Reading an antibody interface on a DUF952 protein

The target, a DUF952 domain-containing protein from Paracholeplasma: MIIVNMPMALIDEQPLGISLLENNPFIHASTPELFHRVLPKLIDKTDLAIILIDETKLDSVVKYEDKNNNQLFYPHIYGPINRAAIVSIHPFVVKDGQWIPPERIASDFEF

The starting antibody Fv: VH: EVKLHQSGAELVNPGASVKISCKAPGYNFAFGSMEWVKQRPGHGLEWIGEILLYSRKTNYNEKFKDKATFTADTSSNTAYMQLSSLTSDDSAVYYCAKDVFQYWGQGTTVTVSS VL: DIELTQSPSSMYASLGERVTITCKASQDIDDDLNWFQQKPGKSPKTLIYHASKLKDGVPSRFSGSGSGQDYSLIISSLEFEDMGIYYCLQWFRLNSTFGGGTKLELK

This is the structural model for those sequences.
């Protein structure tokens, strides 16, 4: 399971993520274990979507890379996101400076 | 506003162990991290380590790897830190924090008697 | 470990004064830095996260700036309630580290 955030306006693209690839060779993703490090960078943004992806169903290559040279390896999706790989799409909701995860995304992350 | 709730003050004998709890009320306990911090009287803040609540992976400051043990119970939205083999140097206030220090607990004072 | 050096270690300032506290990292930390305030007998409170983002409920007189290795916390007009100790923390790399703190006292 990997996590992509993007503007809500882009979720209907065909193929998904094509606009993100115009100026970058890959789409940024995170893992459940690293997402807590991404959240502080998203809290002040508006109109974001959170997309849960089954990477085993992605047509595009996923590489785990340490681009920041900080020993943290994030998944990078080298190409668009095929719809069959999408588990769920959620609005990114912030209340009182706190991300409010939807009940379903919490369930998808539990053992 | 989210507030973390820690267990109460502890007065313990040297060589004993203590287990501090930290409850995160509200949403999605398992979707983040819990950080632990030590503050001795008149000293600054020290990072003890963290637990990644989804995977239970722990990362300890080398100074504390033989002192602290982190656990968590997602069914109760509670994280724990056990401190072992207590000495007077372990007398401090211990804080929990969540999601890269976005929220803090009220602190738990541990006093190791002489 | 990444070392954070705060300056000054302590200072006096007058009400209404602009106060600047600095935090220098031993390497580039890509804005992965938070600022906290701790009043006597209280837990730390998050003021600024990710170098410059103001935590909800924190007065707008607080701001954060900087990049790379050099970061600052700014209080635009000091108020009596701003007394306390201020800490920076980096979370760019494991292990996270705190600065040594800056004690702010009213003149």

Binder residues are marked HC (heavy chain) or LC (light chain) and numbered sequentially along each chain; unmarked residues are the target's. Structures and binding effects here are all computed predictions, with no experiment behind them.

The site includes a helical stretch bearing H36, R37, P40 and K41, and loops around N70 and W99. The starting design is the first lead, and each step changes the current lead.

Q: What happens with HC F31->H, LC D32->N and LC H50->G?

A: Binding is predicted to weaken. In CDR-H1, HC F31 lies against I3, F35, W99 and F109, while the more polar histidine reaches W99 and P101. The CDR-L1 salt bridge from LC D32 to K41 becomes a hydrogen bond, although LC D30 forms a replacement, and glycine removes CDR-L2's packing against that lysine. Any of these could contribute.

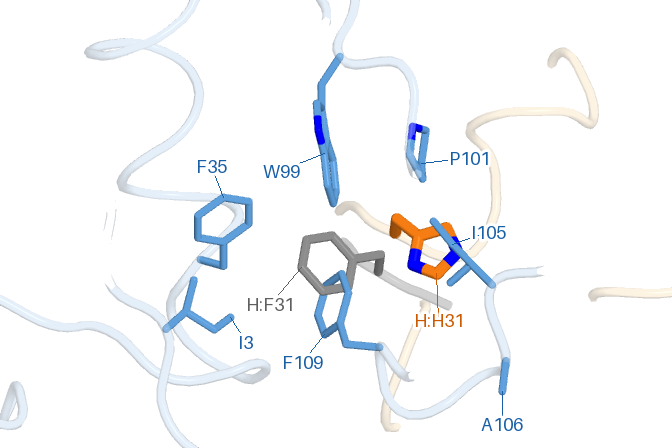
HC F31->H near F35, W99 and F109, with the old side chain gray, the new one orange and target residues blue. The close-ups each come from a single predicted structure, whose polar contacts are dashed; some don't hold up in repeat predictions, and the text doesn't count them.

Q: How about HC N28->K with HC S33->R?

A: This pair is predicted to weaken binding greatly. The original CDR-H1 residues rest on P101 and H36, respectively, but the variant cannot be placed reliably. Long, positive side chains may fit poorly here, though no contacts are available to test that idea.

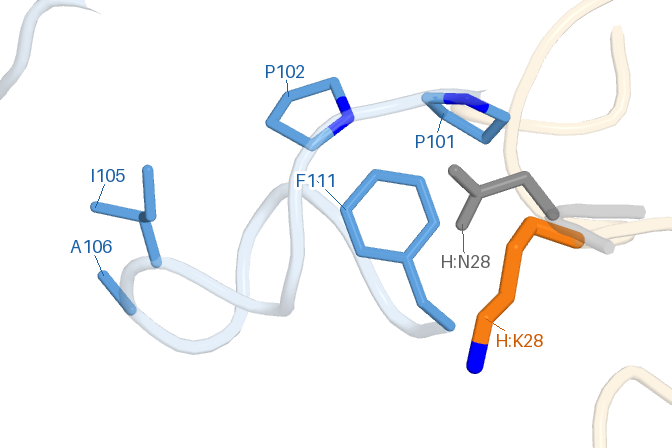
HC N28->K beside P101, I105 and A106.

Q: What does HC Y54->D do in CDR-H2?

A: Predicted binding stays about the same. Tyrosine covers P32, E33 and F109, whereas aspartate only grazes P32. The ring appears dispensable despite its packing.

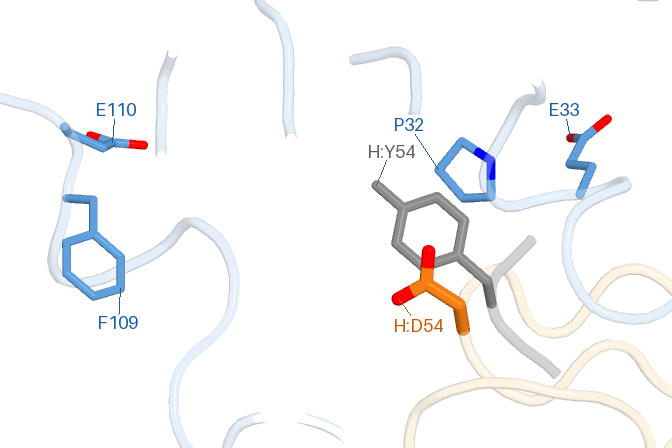
HC Y54->D near P32, E33 and F109.

Q: What follows from HC N28->K, LC K53->E and LC F92->L?

A: Binding is predicted to weaken sharply, with no trustworthy placement. In the lead, LC K53 of CDR-L2 pairs with D44, which glutamate could repel, and LC F92 of CDR-L3 lies against N68 and N70. HC N28->K recurs from the second step, making it a suspect without isolating it.

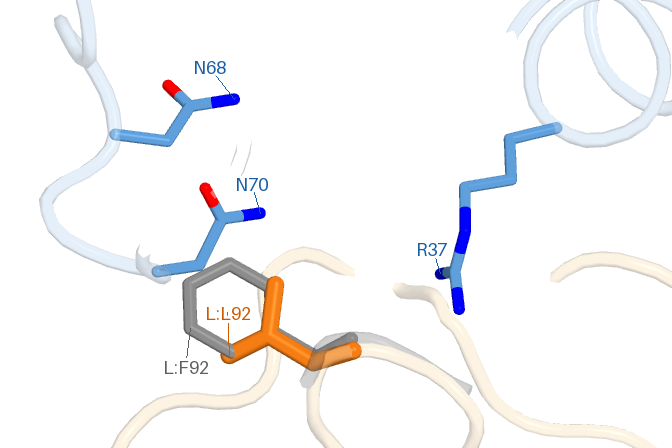
LC F92->L near R37, N68 and N70, with the variant laid onto the earlier design's pose.

Q: And HC Y27->F, which removes a CDR-H1 hydroxyl?

A: Little changes in predicted binding. The ring moves from I100 to Q98. Elsewhere, HC E50 gains a salt bridge to R37 while LC K53 loses some contact, so the shifts may offset one another.

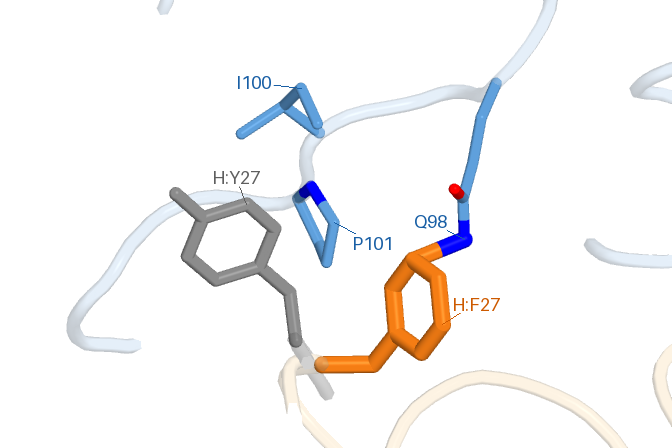
HC Y27->F beside Q98, I100 and P101.

Q: What comes of LC R93->H in CDR-L3?

A: It is predicted to strengthen binding, and this design becomes the current lead. Arginine only brushes N70, but histidine settles against N70 and Q71. Next door, LC L94 gains a backbone-to-backbone hydrogen bond with N70, and HC E50 pairs with R37. The compact ring probably lets the two loops sit closer together.

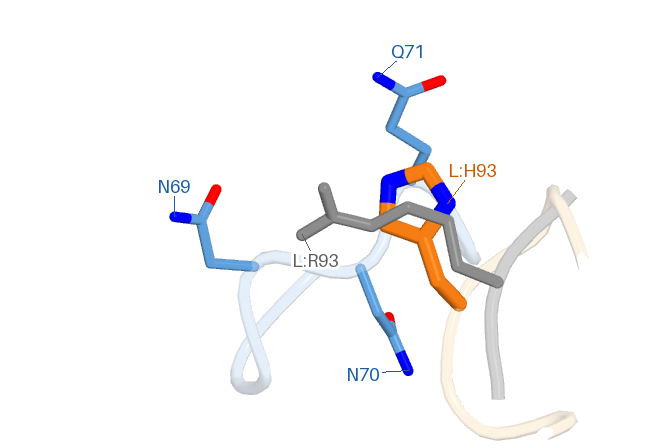
LC R93->H beside N69, N70 and Q71.

Q: How do HC S33->Y, HC Y54->V and HC V100->F fare?

A: Together they are predicted to weaken binding. HC Y33 extends serine's H36 contact to R37, HC F100 in CDR-H3 moves from H36 to R37, and HC V54 trades P32 and F111 for F109 and E110. LC W91 stops packing against R37, suggesting that the new rings crowd it out.

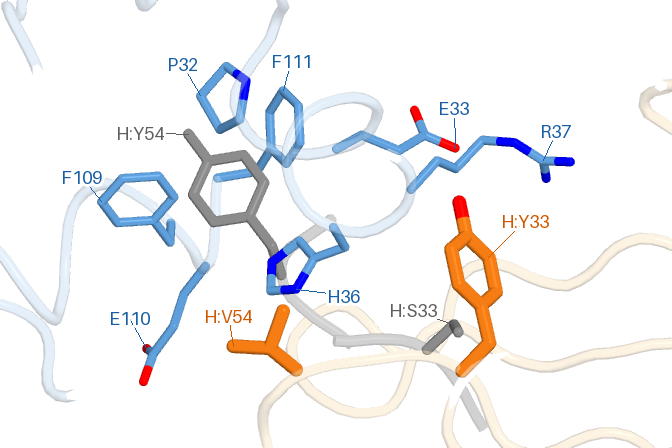
HC Y54->V and HC S33->Y near P32, H36, R37 and F109.

Q: What about HC G32->L, LC D56->R and LC F92->I?

A: The set is predicted to weaken binding. Leucine reaches L39 and W99 where glycine skimmed H36, and arginine in CDR-L2 adds a salt bridge to D96. However, LC I92 keeps its backbone bond to N70 without packing there, LC H93 leaves Q71, and LC L94 loses its N70 bond. Loosening CDR-L3 may outweigh the additions.

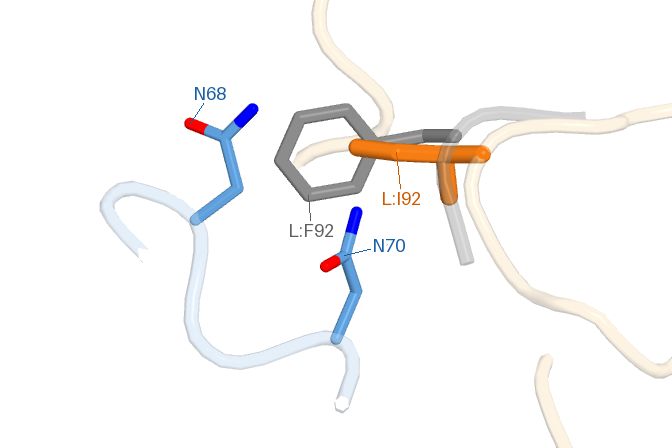
LC F92->I beside N68 and N70.

Q: Where do HC A30->T and LC L94->I take the design?

A: They are predicted to strengthen binding, and both carry forward in the new lead. HC position 30, in CDR-H1, has no lasting target contact either way. Isoleucine gives up leucine's backbone bond to R37, keeps the N70 bond and L72 packing, and adds Q71. Its branched shape may suit this loop, but the threonine could also help indirectly.

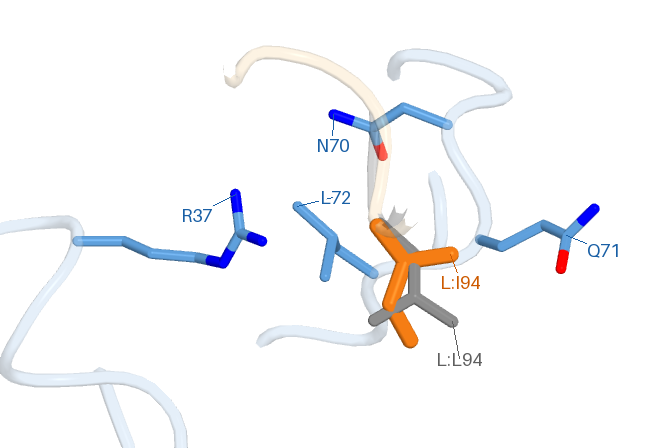
LC L94->I near R37, N70, Q71 and L72.

Q: Does HC D99->N in CDR-H3 make a difference?

A: Predicted binding is essentially unchanged, so the lead stays. Neither residue holds a steady contact with the target. HC F31 shifts from P101 and I105 toward F35, apparently an even exchange.

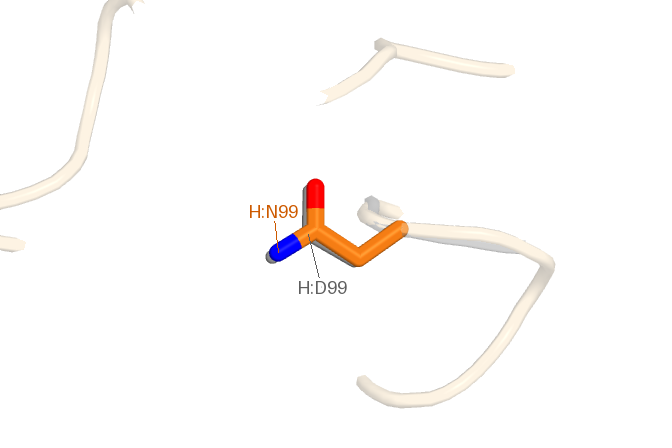
HC D99->N, with no target residue close enough to be drawn.

Q: What is the effect of HC F31->V with LC H50->W?

A: Binding is predicted to weaken. Valine retains W99 and F109 but misses P101, I105 and A106, which phenylalanine covers. Tryptophan lies against K41 as histidine does, while nearby LC K53 loses its bond to the P40 backbone. Reduced hydrophobic coverage is a plausible cause, though tryptophan's bulk may matter too.

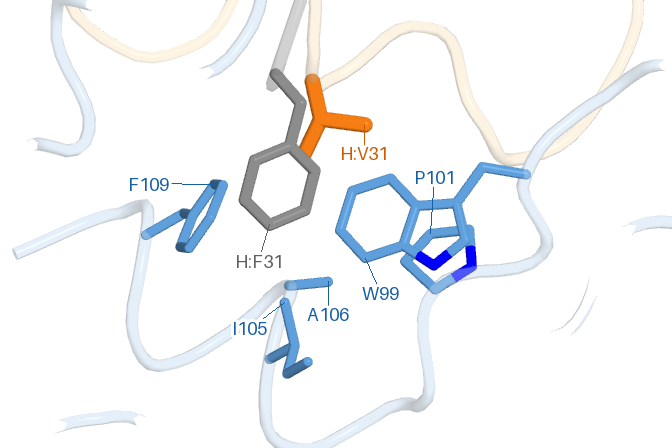
HC F31->V among W99, P101, I105, A106 and F109.

Q: What results from HC E50->H, HC V100->Y and LC H93->Y?

A: The three are predicted to weaken binding. HC Y100 keeps valine's H36 contact and adds hydrogen bonds to R37 and the E33 backbone, while LC Y93 keeps its packing and bonds to Q71. But CDR-H2 loses the HC E50 salt bridge to R37, and HC S33 leaves H36. The new bonds may not repay those losses.

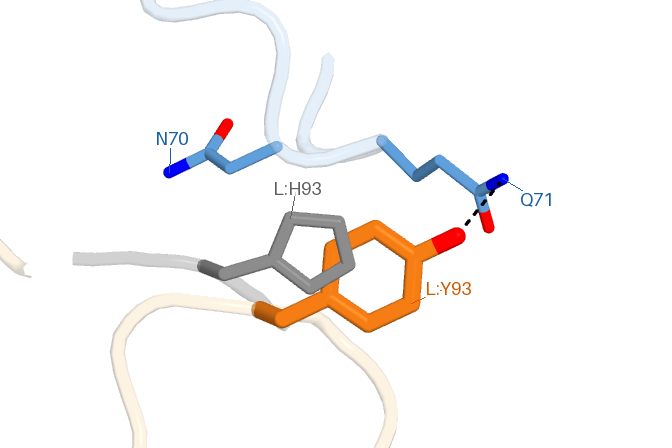
LC H93->Y beside N70 and Q71.

Q: How does the design respond to HC Y54->R, HC D99->N and HC Q102->I?

A: The combination is predicted to strengthen binding and becomes the current lead. Arginine replaces tyrosine's packing on P32 and F109 with a hydrogen bond to the F109 backbone, in an acidic stretch that could welcome positive charge. In CDR-H3, HC N99 only grazes H36, and HC position 102 remains without steady contact. HC F31 shifts toward F35, H36 and L39. Since HC D99->N alone is neutral, the gain probably involves one or both of the other changes.

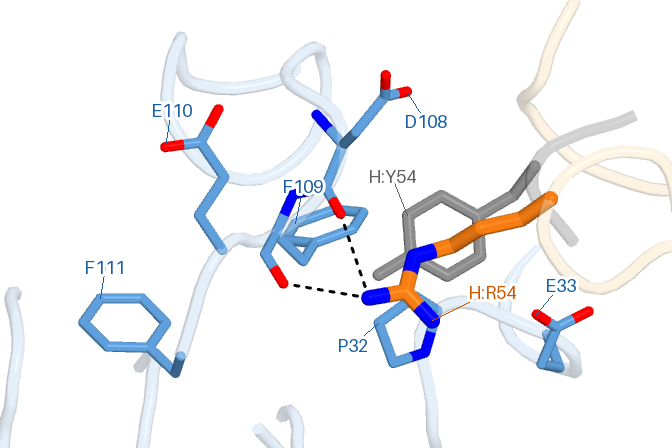
HC Y54->R near E33, D108, F109 and E110.

Q: What happens when HC N28->G accompanies LC D32->E?

A: They are predicted to weaken binding. Glycine loses asparagine's light touch on P101, I105 and A106, while glutamate preserves the K41 salt bridge and adds packing. These small differences explain little, though glycine may make CDR-H1 too flexible.

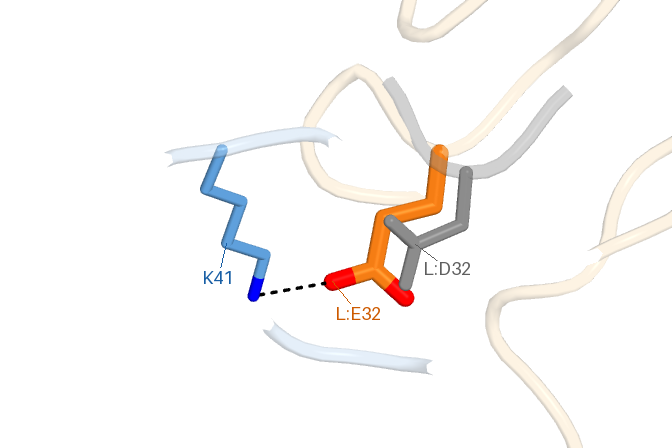
LC D32->E beside K41, in the variant that also carries HC N28->G.

Q: And LC D32->E by itself?

A: Predicted binding holds about level, and the lead is kept. Either acid forms the salt bridge with K41. This points to HC N28->G as the source of the previous step's loss.

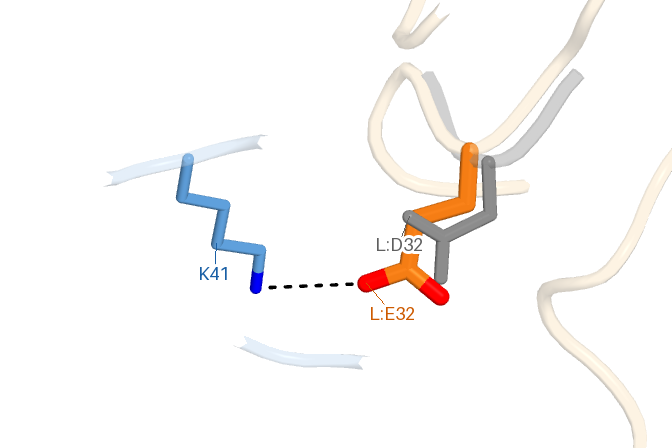
LC D32->E beside K41.

Q: What do HC N28->T, HC L52->F and LC Y49->H bring?

A: They are predicted to weaken binding substantially. Threonine loses the faint contacts of HC N28, and phenylalanine in CDR-H2 meets E33 just as leucine does. The framework residue LC Y49 rests on P40, but histidine only skims P40 and I43, and LC K53 loses its P40 backbone bond. A looser hold on the helix may contribute, though the contacts hardly explain so large a drop.

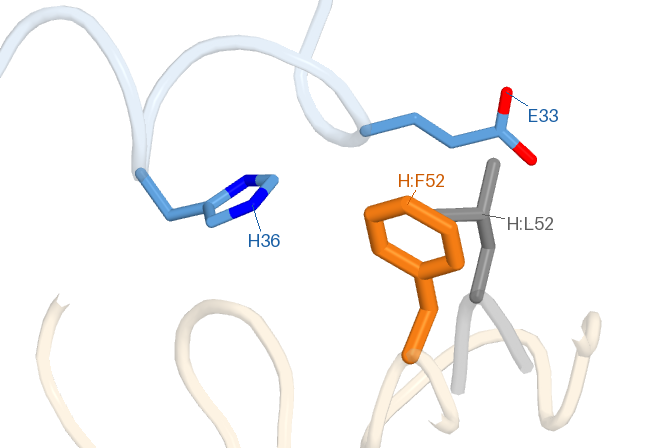
HC L52->F near E33 and H36.

Q: How does HC N28->G do alongside LC N95->H?

A: This pairing is predicted to weaken binding. Glycine leaves P101, I105 and A106 and just brushes E110, while histidine in CDR-L3 adds only a faint touch on Q71. Every variant replacing HC N28 fares worse, suggesting that asparagine supports the loop's shape, although it is never changed alone.

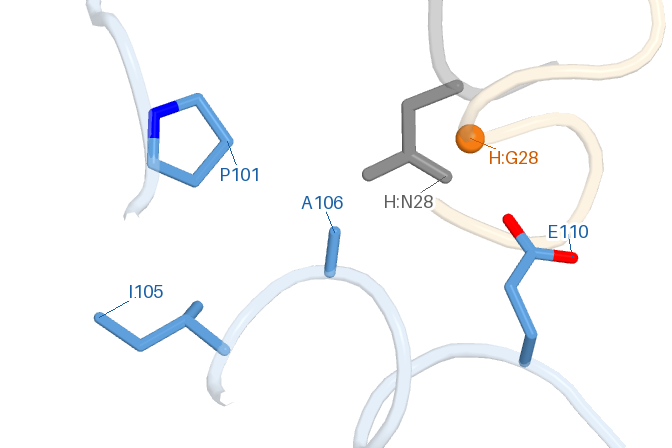
HC N28->G near P101, I105, A106 and E110.

The best design is the lead from step 13, carrying HC A30->T, HC Y54->R, HC D99->N, HC Q102->I, LC R93->H and LC L94->I. It is predicted to bind far more strongly than the start, with a confidently modelled interface.

Its sequence: VH: EVKLHQSGAELVNPGASVKISCKAPGYNFTFGSMEWVKQRPGHGLEWIGEILLRSRKTNYNEKFKDKATFTADTSSNTAYMQLSSLTSDDSAVYYCAKNVFIYWGQGTTVTVSS VL: DIELTQSPSSMYASLGERVTITCKASQDIDDDLNWFQQKPGKSPKTLIYHASKLKDGVPSRFSGSGSGQDYSLIISSLEFEDMGIYYCLQWFHINSTFGGGTKLELK

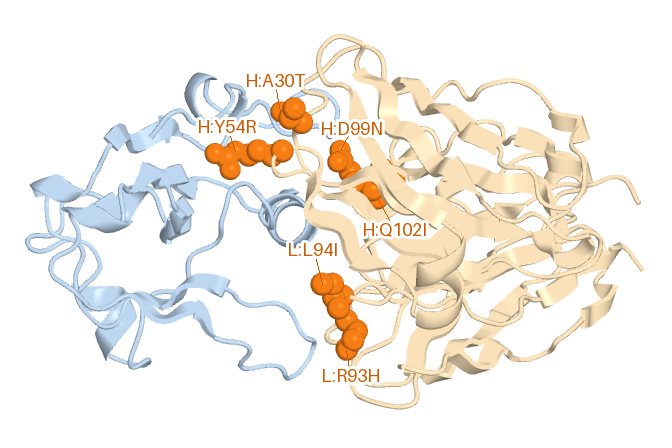
The final complex, with the target pale blue, the binder pale orange and side chains that differ from the start as orange spheres.

For this target, the predictions favor a large hydrophobic ring at HC F31, against F35, H36, L39 and W99. Along the helix they favor complementary charges: HC E50 for R37, either acid at LC position 32 for K41, and LC K53 for D44. Rings at LC Y49, LC H50 and LC W91 cover P40 and K41.

At the N70 loop, they favor close packing and backbone bonding from LC F92, LC H93 and LC I94, with histidine over arginine the best-isolated gain. HC position 54 needs no ring, and arginine there belongs to the best combination.

The predictions argue against replacing HC N28, shrinking HC F31, putting bulky residues at HC S33 or HC V100, and giving up the helix's salt bridges, although these warnings come from combined changes. New contacts seem to help most when the existing hold on the helix and the N70 loop survives.